# Mutating a minibinder against twitching mobility protein

The target is twitching mobility protein from a Tissierellia bacterium, possibly a single domain of it.

Target sequence: MVLQAVVSQQLIPSTVNEEMYPSFEIMMTNNAIRSHIREGKTHQIENTMLANKDEGMLLLDDSILSLYQQSLITKENALLYCSNPDVLKKKL

Starting binder sequence: RSIRELIALLISLLRANSEDEAVREAEREGDVPEPDPELAEFFDDDVLVYAIYGPGGRTTYLIWRDQ

This is the structural model for those sequences.
Amino acid sequence: MVLQAVVSQQLIPSTVNEEMYPSFEIMMTNNAIRSHIREGKTHQIENTMLANKDEGMLLLDDSILSLYQQSLITKENALLYCSNPDVLKKKL
Amino acid sequence: RSIRELIALLISLLRANSEDEAVREAEREGDVPEPDPELAEFFDDDVLVYAIYGPGGRTTYLIWRDQ
Repeated sequence: MVLQAVVSQQLIPSTVNEEMYPSFEIMMTNNAIRSHIREGKTHQIENTMLANKDEGMLLLDDSILSLYQQSLITKENALLYCSNPDVLKKKL
Repeated sequence: RSIRELIALLISLLRANSEDEAVREAEREGDVPEPDPELAEFFDDDVLVYAIYGPGGRTTYLIWRDQ
């Protein structure tokens, strides 16, 4: 069996009602990702995902930013659930 | 059908069921990957989907091709 992708879903509460909205992180496997995993270079995975968005990669904080831009979640909840709040807050 | 297209389909289906997914998550615990045949049916026959249900409404899907 060969790993093809990892999809992570994080549910984030809405401010309008009690509904939850999904945010996603998508890691498509390619040769660079397989190499980073094999060598234990987990810190390089995010950089590879950023450089390869045209291959279907999606970072969690970008997905969260999109929910905020659609007015589905608050700034407070976007920062609470994101991976890199210091970076994300500069884009809100 | 490429894996990227299958992932896009999976994400679309998960958006439609986000409230139901939160309930399912509260009923499932642990970090052990479990087969998810309901989601796997949206992929080619040689694709397997496993889910890891995490705390705080986080679910991770591992998508494998049987070769």

All structures and effects described here come from a structural model and remain unverified predictions.

## Design 1: Glu25→Ile and Leu62→Val

Binder Glu25, in the second helix, has no lasting target contact, while Leu62, in the second strand, rests against target Val6. The design is inferior to the starting binder by the score, so that binder remains the baseline.

Ile25 finds no partner, and Val62 only grazes target Leu3, Ala5 and Val6. Exposing a hydrophobic side chain at position 25 may be costly, though the two mutations cannot be separated.

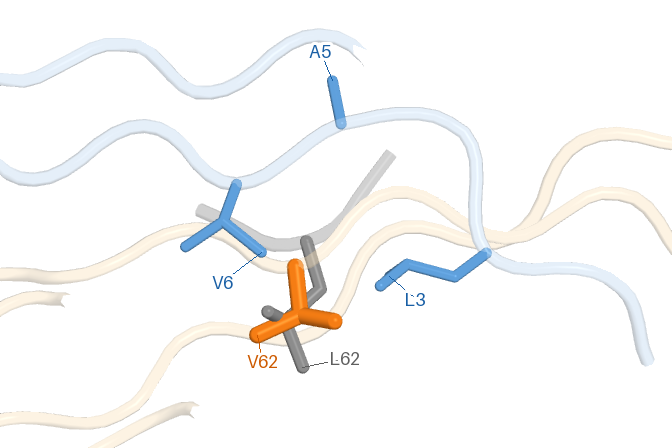
Leu62→Val beside target Leu3, Ala5 and Val6, with the old side chain gray, the new one orange and target residues blue. Each close-up shows one of several predicted models, with close polar atoms joined by dashes; the description keeps to bonds found in a majority of the models.

## Design 2: Ile11→Leu and Trp64→Leu

Ile11, in the binder's first helix, lacks a consistent partner; Trp64, in its second strand, covers target Met1, Val2 and Leu3. The result is level in silico, and the baseline stays.

Leu11 reaches target Phe24, and Leu64 keeps the tryptophan's partners, suggesting that a smaller hydrophobic side chain suffices there.

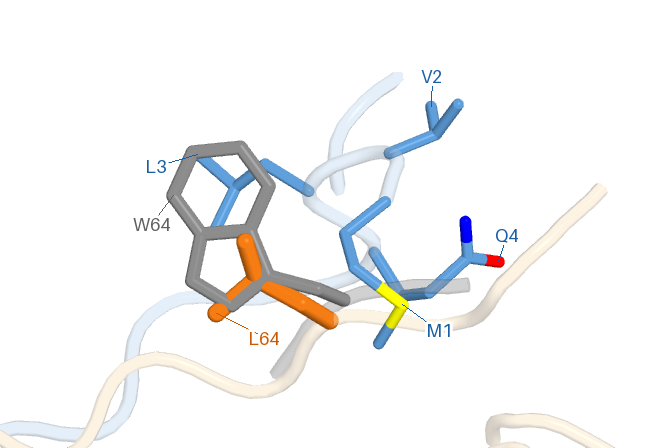
Trp64→Leu with target Met1, Val2, Leu3 and Gln4.

## Design 3: Ile3→Pro and Ile7→Val

Neither isoleucine, both in the binder's first helix, holds a lasting target contact. This design outperforms the baseline in silico and replaces it, so both mutations carry forward.

Pro3 meets target Gln4, and Val7 settles against target Val7, Ile26 and Met28. Binder Leu10 also reaches target Val7. Proline is well tolerated in a helix's first turn, and the smaller valine may let the helix sit closer to this hydrophobic patch. Either could account for the gain.

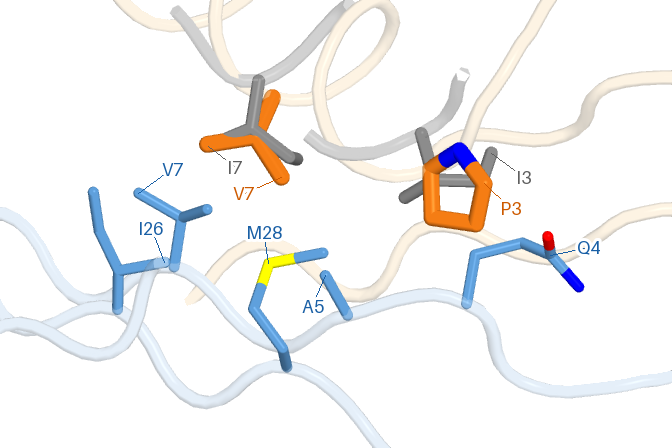
Ile3→Pro and Ile7→Val with target Gln4, Val7, Ile26 and Met28.

## Design 4: Leu14→Met and Glu21→Ile

Binder Leu14, in the first helix, lies against target Phe24, and Glu21, in the second, brushes target Gln9 and Leu11. By the score, the pair is inferior and is dropped.

Neither new residue engages the target. The binder repositions, losing Arg4's contacts with target Asp54 and Glu55. Flexible methionine may hold the aromatic ring less well than leucine does.

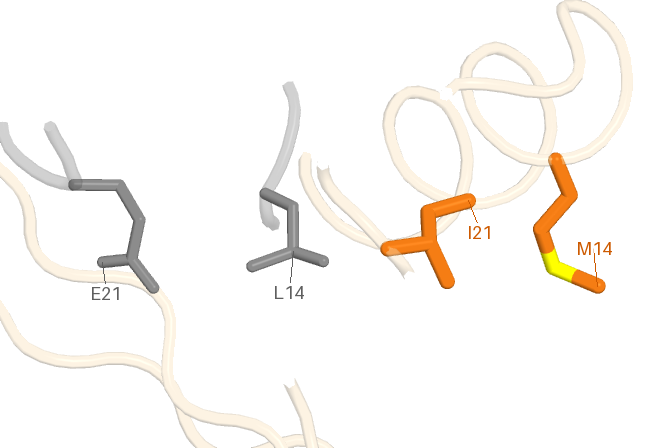
Leu14→Met and Glu21→Ile, with the old binder laid onto the new pose and no target residue close enough to draw.

## Design 5: Glu21→Trp and Arg65→Asp

Binder Glu21 sits at the interface's edge. Arg65, in the second strand, lies against target Gln4 and forms a backbone hydrogen bond with target Val2. The design underperforms by a wide margin in silico and is discarded.

Asp65 keeps both interactions, but Trp21 finds no partner and the binder moves, separating its Val7 from target Val7. Aspartate's poor fit to strands could contribute, as could the bulky tryptophan.

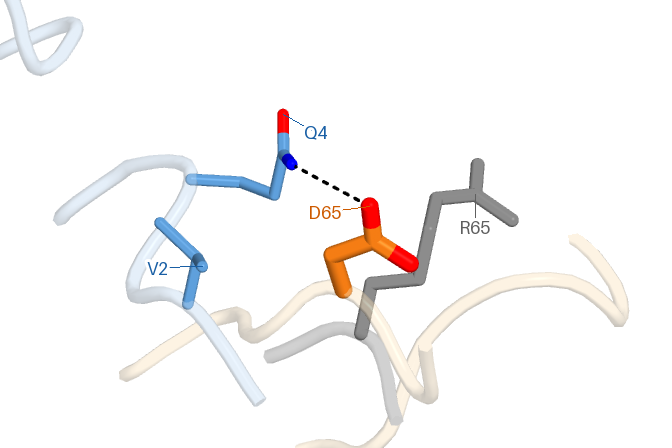
Arg65→Asp with target Val2 and Gln4.

## Design 6: Leu14→Phe and Tyr61→Phe

Binder Leu14 contacts target Phe24, while Tyr61, in the second strand, pairs through its backbone with target Val7. This combination is far inferior by the score, and the baseline holds.

Phe61 preserves the pairing and leans on target Val7. Phe14, however, contacts target Gln9 instead of Phe24, and binder Arg15 loses that ring too. The larger side chain may not fit leucine's space.

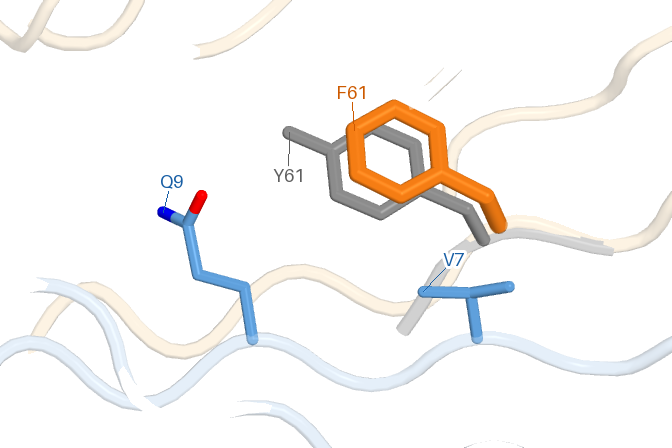
Tyr61→Phe with target Val7 and Gln9.

## Design 7: Leu14→Arg and Arg65→Lys

The mutations replace binder Leu14, next to target Phe24, and binder Arg65, next to target Val2 and Gln4. In silico the design underperforms severely and is set aside.

The model cannot place this binder reliably, so its contacts are unknown. Lysine conserves the charge at 65, making a new charge at hydrophobic position 14 the likelier cause.

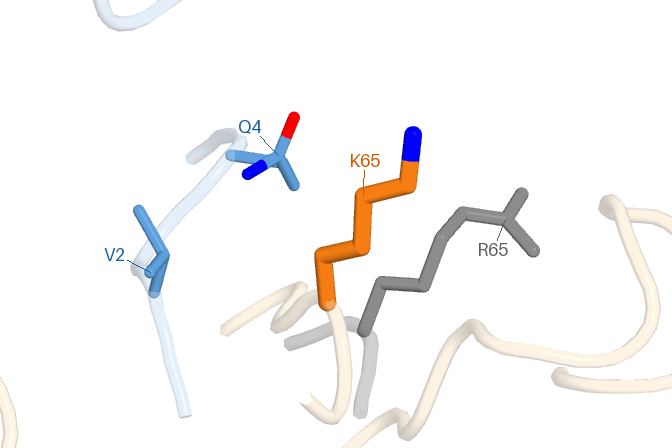
Arg65→Lys with target Val2 and Gln4.

## Design 8: Leu10→Phe and Tyr50→Lys

Leu10, in the binder's first helix, touches target Val7; Tyr50, in its first strand, skims target Met1. The score marks this design as far inferior, and neither mutation is kept.

The binder changes position, and neither replacement holds a target contact. Phenylalanine may crowd the helix, or lysine may remove aromatic support from the binder's own fold.

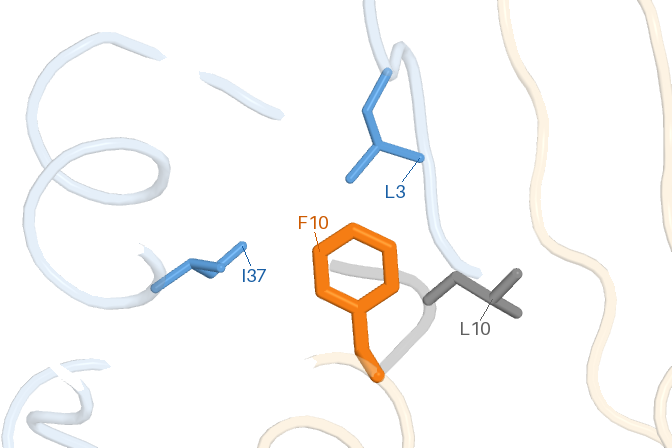
Leu10→Phe with target Leu3 and Ile37, the old binder laid onto the new pose.

## Design 9: Leu6→Phe and Tyr61→Trp

Binder Leu6, in the first helix, rests on target Gln4, and Tyr61 bonds to the backbone of target Val7. The larger pair underperforms in silico, leaving the baseline in place.

Trp61 retains the bond and spreads over target Val7 and Gln9, but Phe6 disengages, and binder Arg4 and Val7 lose contacts. Added bulk may lift the helix away.

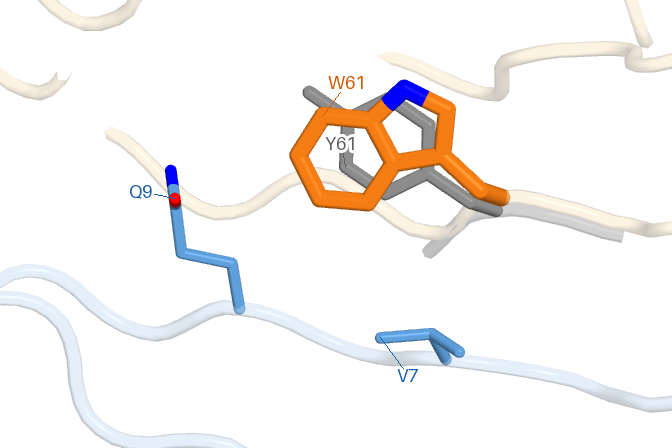
Tyr61→Trp with target Val7 and Gln9.

## Design 10: Leu14→Phe and Glu25→Ile

Binder Leu14 has target Phe24 as its partner, whereas Glu25 has none. The design proves inferior by the score and is not adopted.

The binder docks differently, with Phe14 on target Ile37 and Ile25 still unengaged. Both mutations have appeared in earlier setbacks, so either may be responsible.

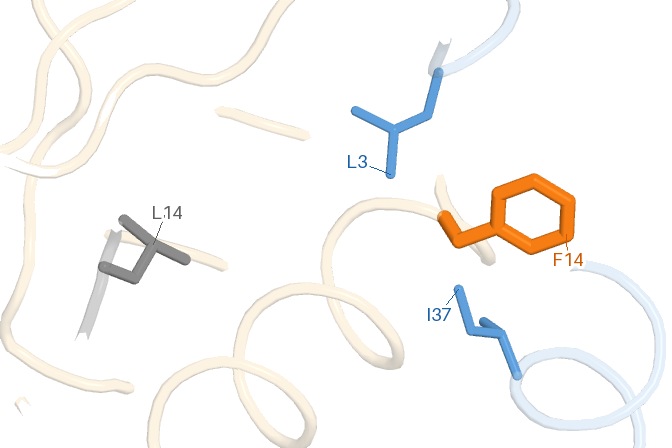
Leu14→Phe with target Leu3 and Ile37, the old binder laid onto the new pose.

## Design 11: Val7→Ala and Thr59→Ile

Binder Val7 nestles among target Val7, Ile26 and Met28. Thr59, in the second strand, pairs with the backbone of target Gln9. This design underperforms heavily in silico, so the baseline stands.

Ile59 maintains the pairing, but the binder is displaced and Ala7 merely brushes target Met27, Thr42 and Ile45. Alanine is probably too small to anchor the helix on its patch.

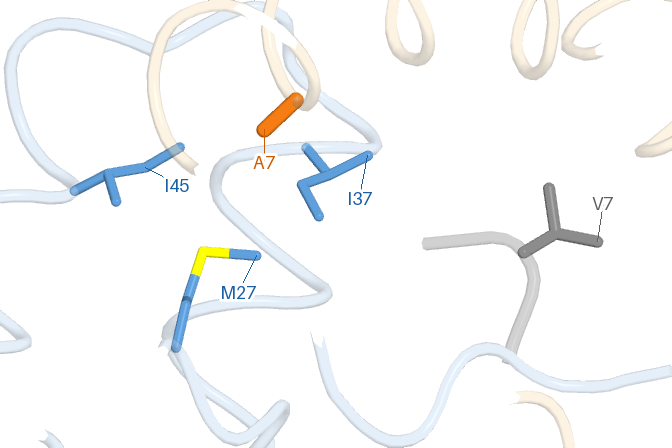
Val7→Ala with target Met27, Ile37 and Ile45, the old binder laid onto the new pose.

## Design 12: Leu14→Phe and Tyr50→Thr

Binder Leu14 sits on target Phe24, and Tyr50 lightly contacts target Met1. The outcome is inferior by the score, and both mutations are dropped.

Neither new residue engages, and in the rearranged complex binder Asp36 and Leu39 meet target Phe24 instead. Every replacement of Leu14 has accompanied a decline, suggesting that its size and shape matter, although it is never changed alone.

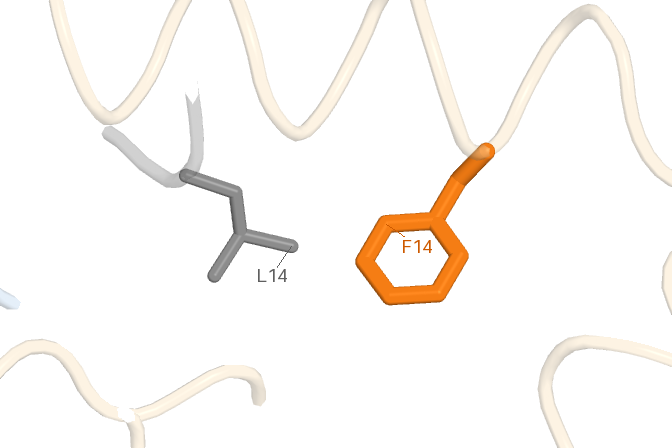
Leu14→Phe, with the old binder laid onto the new pose and no target residue close enough to draw.

## Design 13: Gly56→Gln and Arg58→Ser

Binder Gly56, in a loop, hydrogen-bonds through its backbone to target Gln10, and Arg58, in the second strand, lies against the same residue. The design ties by the score; the baseline is unchanged.

Gln56 keeps the bond, which needs no particular side chain. Ser58 only skims target Gln9 and Gln10, so the arginine's contact appears dispensable.

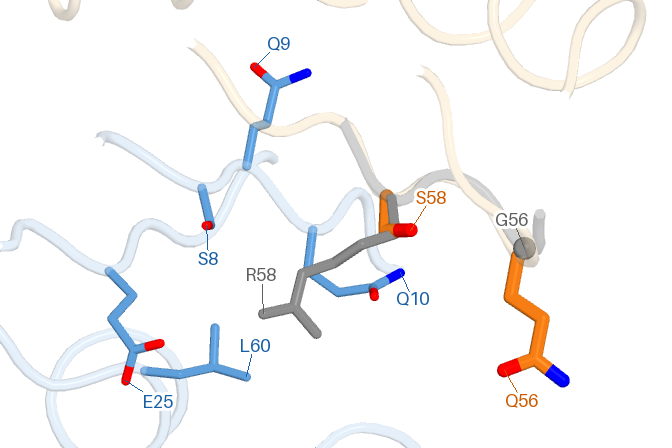
Gly56→Gln and Arg58→Ser with target Ser8, Gln9 and Gln10.

## Design 14: Glu19→Asn and Leu62→Ser

Binder Glu19, in the second helix, sits near the target's own Glu19, and binder Leu62 contacts target Val6. Superior by the score, this design becomes the baseline with both mutations.

Asn19 hydrogen-bonds to the backbone of target Met20, while Ser62 only grazes target Leu3, Ala5 and Val6. Trading repulsion between negative charges for a hydrogen bond is the likely benefit. Close contact with target Val6 seems unnecessary, so its weakening is a poor explanation for Design 1.

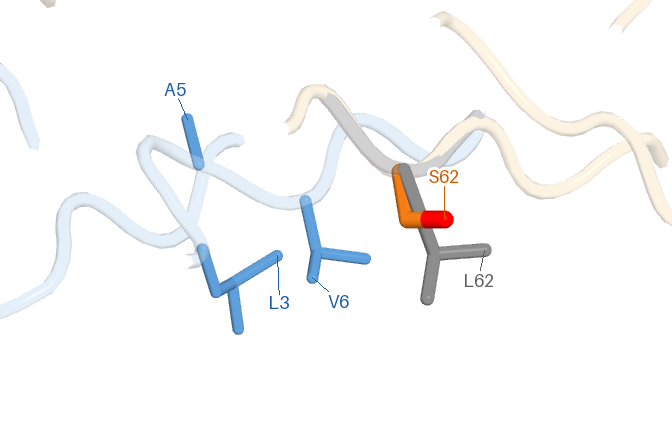
Leu62→Ser with target Leu3, Ala5 and Val6.

## Design 15: Leu48→Asp and Tyr50→Phe

In the binder's first strand, Leu48 lies against target Met1 and Tyr50 brushes it. Performance in silico is about equal, and the baseline is retained.

Asp48 still touches target Met1, while Phe50 does not. This chain end may be exposed enough to tolerate a charge.

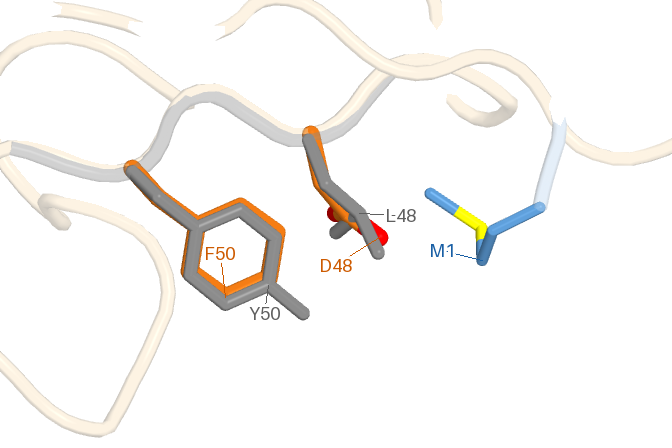
Leu48→Asp and Tyr50→Phe with target Met1.

## Design 16: Arg4→Gln and Tyr50→Phe

In the current baseline, Arg4 of the binder's first helix only skirts target Met28, Asp54, Glu55 and Gly56, and Tyr50 grazes target Met1. The score shows no real difference, so neither mutation advances.

Gln4 meets target Met28 and hydrogen-bonds to the backbone of target Glu55, while Phe50 has no partner. A neutral hydrogen-bond donor seems adequate at position 4.

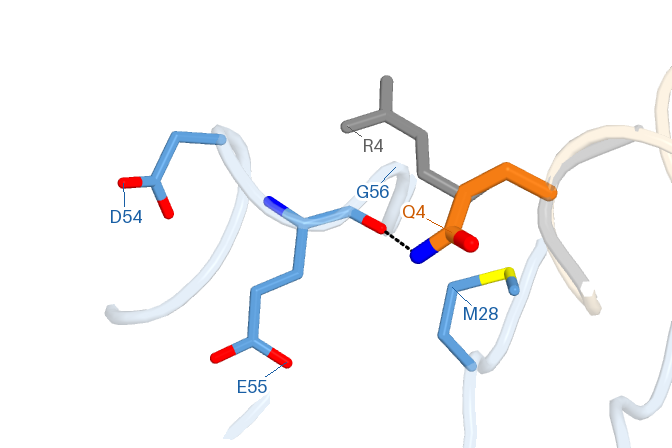
Arg4→Gln with target Met28, Asp54, Glu55 and Gly56.

## Design 17: Pro3→Ile and Arg15→Ala

Binder Pro3 touches target Gln4, and Arg15, further along the first helix, lies against target Phe24. The design matches the baseline in silico without replacing it.

Ile3 contacts target Gln4 and Met28, whereas Ala15 just brushes target Pro22 and Phe24. Unless the effects cancel, proline is not essential, which hints that valine mattered more in Design 3.

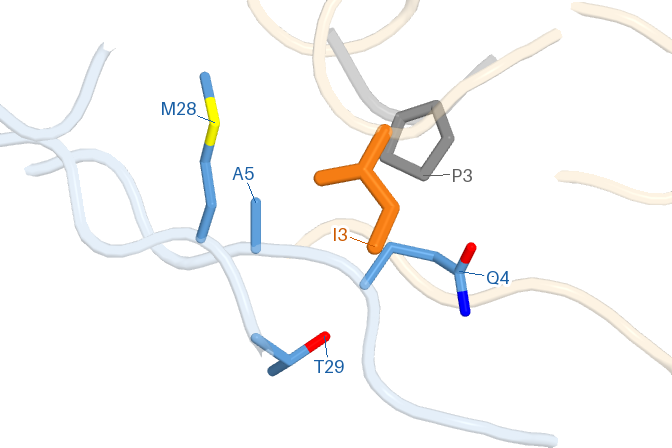
Pro3→Ile with target Gln4, Ala5, Met28 and Thr29.

## Design 18: Arg24→Lys and Trp64→Leu

Binder Arg24, in the second helix, has no regular target partner; Trp64 spans target Met1, Val2 and Leu3. By the score the two designs are comparable, and the baseline stays.

Lys24 remains unengaged, and Leu64 holds target Met1 and Leu3. As in Design 2, the large ring appears optional.

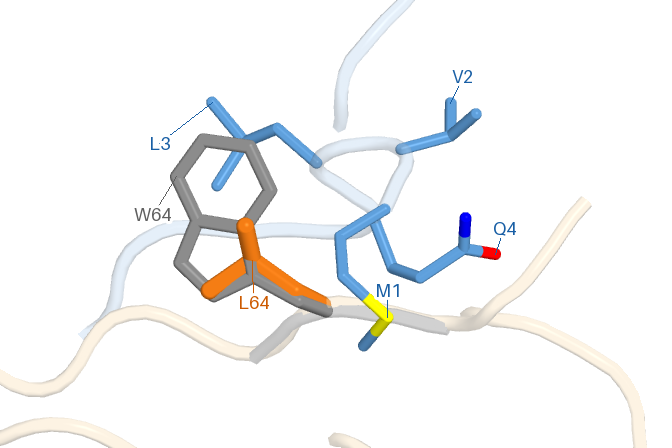
Trp64→Leu with target Met1, Val2, Leu3 and Gln4.

## Design 19: Ala22→Arg and Asp66→Arg

Ala22, in the binder's second helix, makes no lasting target contact, and Asp66, in its terminal loop, touches target Met1. The design outperforms the baseline in silico, and both mutations are kept.

Arg22 lies along target Leu11 and Pro22 and hydrogen-bonds to the backbone of target Met20. Arg66 only grazes target Met1, and binder Ser18 loses target Pro22. Arginine's long stem and polar tip suit the mixed surface near position 22, the likelier source of the gain.

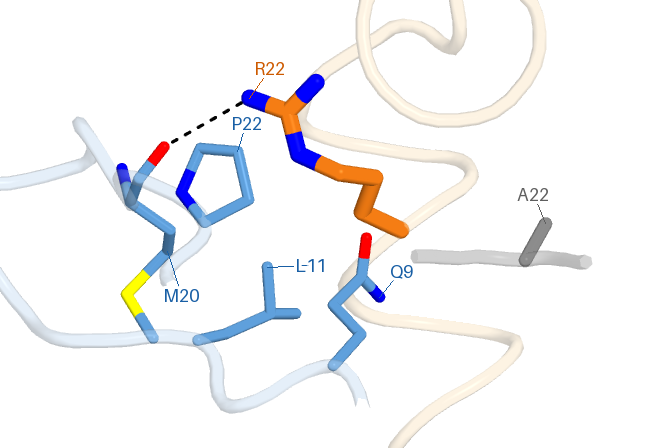
Ala22→Arg with target Gln9, Leu11, Met20 and Pro22, the old binder laid onto the new pose.

## The final design

Design 19 is the best overall, far superior to the start by the score, with a confidently predicted interface. It carries Ile3→Pro, Ile7→Val, Glu19→Asn, Ala22→Arg, Leu62→Ser and Asp66→Arg.

Final binder sequence: RSPRELVALLISLLRANSNDERVREAEREGDVPEPDPELAEFFDDDVLVYAIYGPGGRTTYSIWRRQ

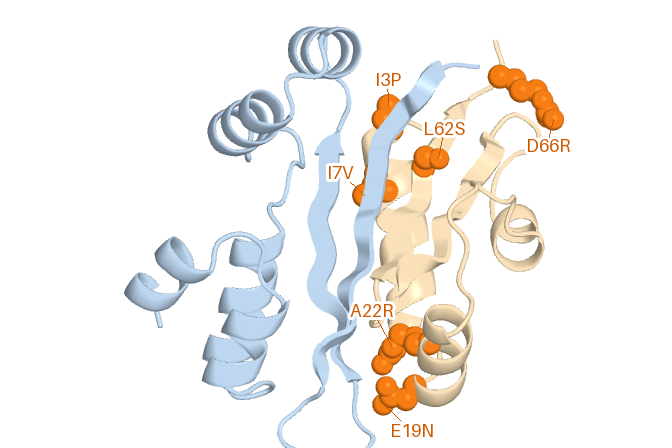
The final complex, with the target pale blue, the binder pale orange and side chains that differ from the start as orange spheres.

## What this target wants from a binder

The predictions favor a strand that pairs with the target's backbone from Val2 to Leu11, through binder positions 57, 59, 61, 63 and 65. Side chains nearby have some freedom: serine is tolerated at 58 and 62, and leucine at 64.

The binder's first helix is more selective. The model prefers compact aliphatic residues, with Val7 on target Val7, Ile26 and Met28, Leu6 on target Gln4, Leu10 on target Val7, and Ile11 and Leu14 on target Phe24. In the second helix it favors donors to the backbone of target Met20: neutral asparagine at 19 and long-reaching arginine at 22.

The predictions argue against negative charge near target Glu19, aromatic bulk at binder positions 6, 10 and 14, alanine at 7, any tested substitute for Leu14, and hydrophobic residues at 21 and 25. Designs that replace binder Tyr61 or Arg65, or remove the ring at 50, also fare poorly. Because mutations come in pairs, each individual preference remains an inference.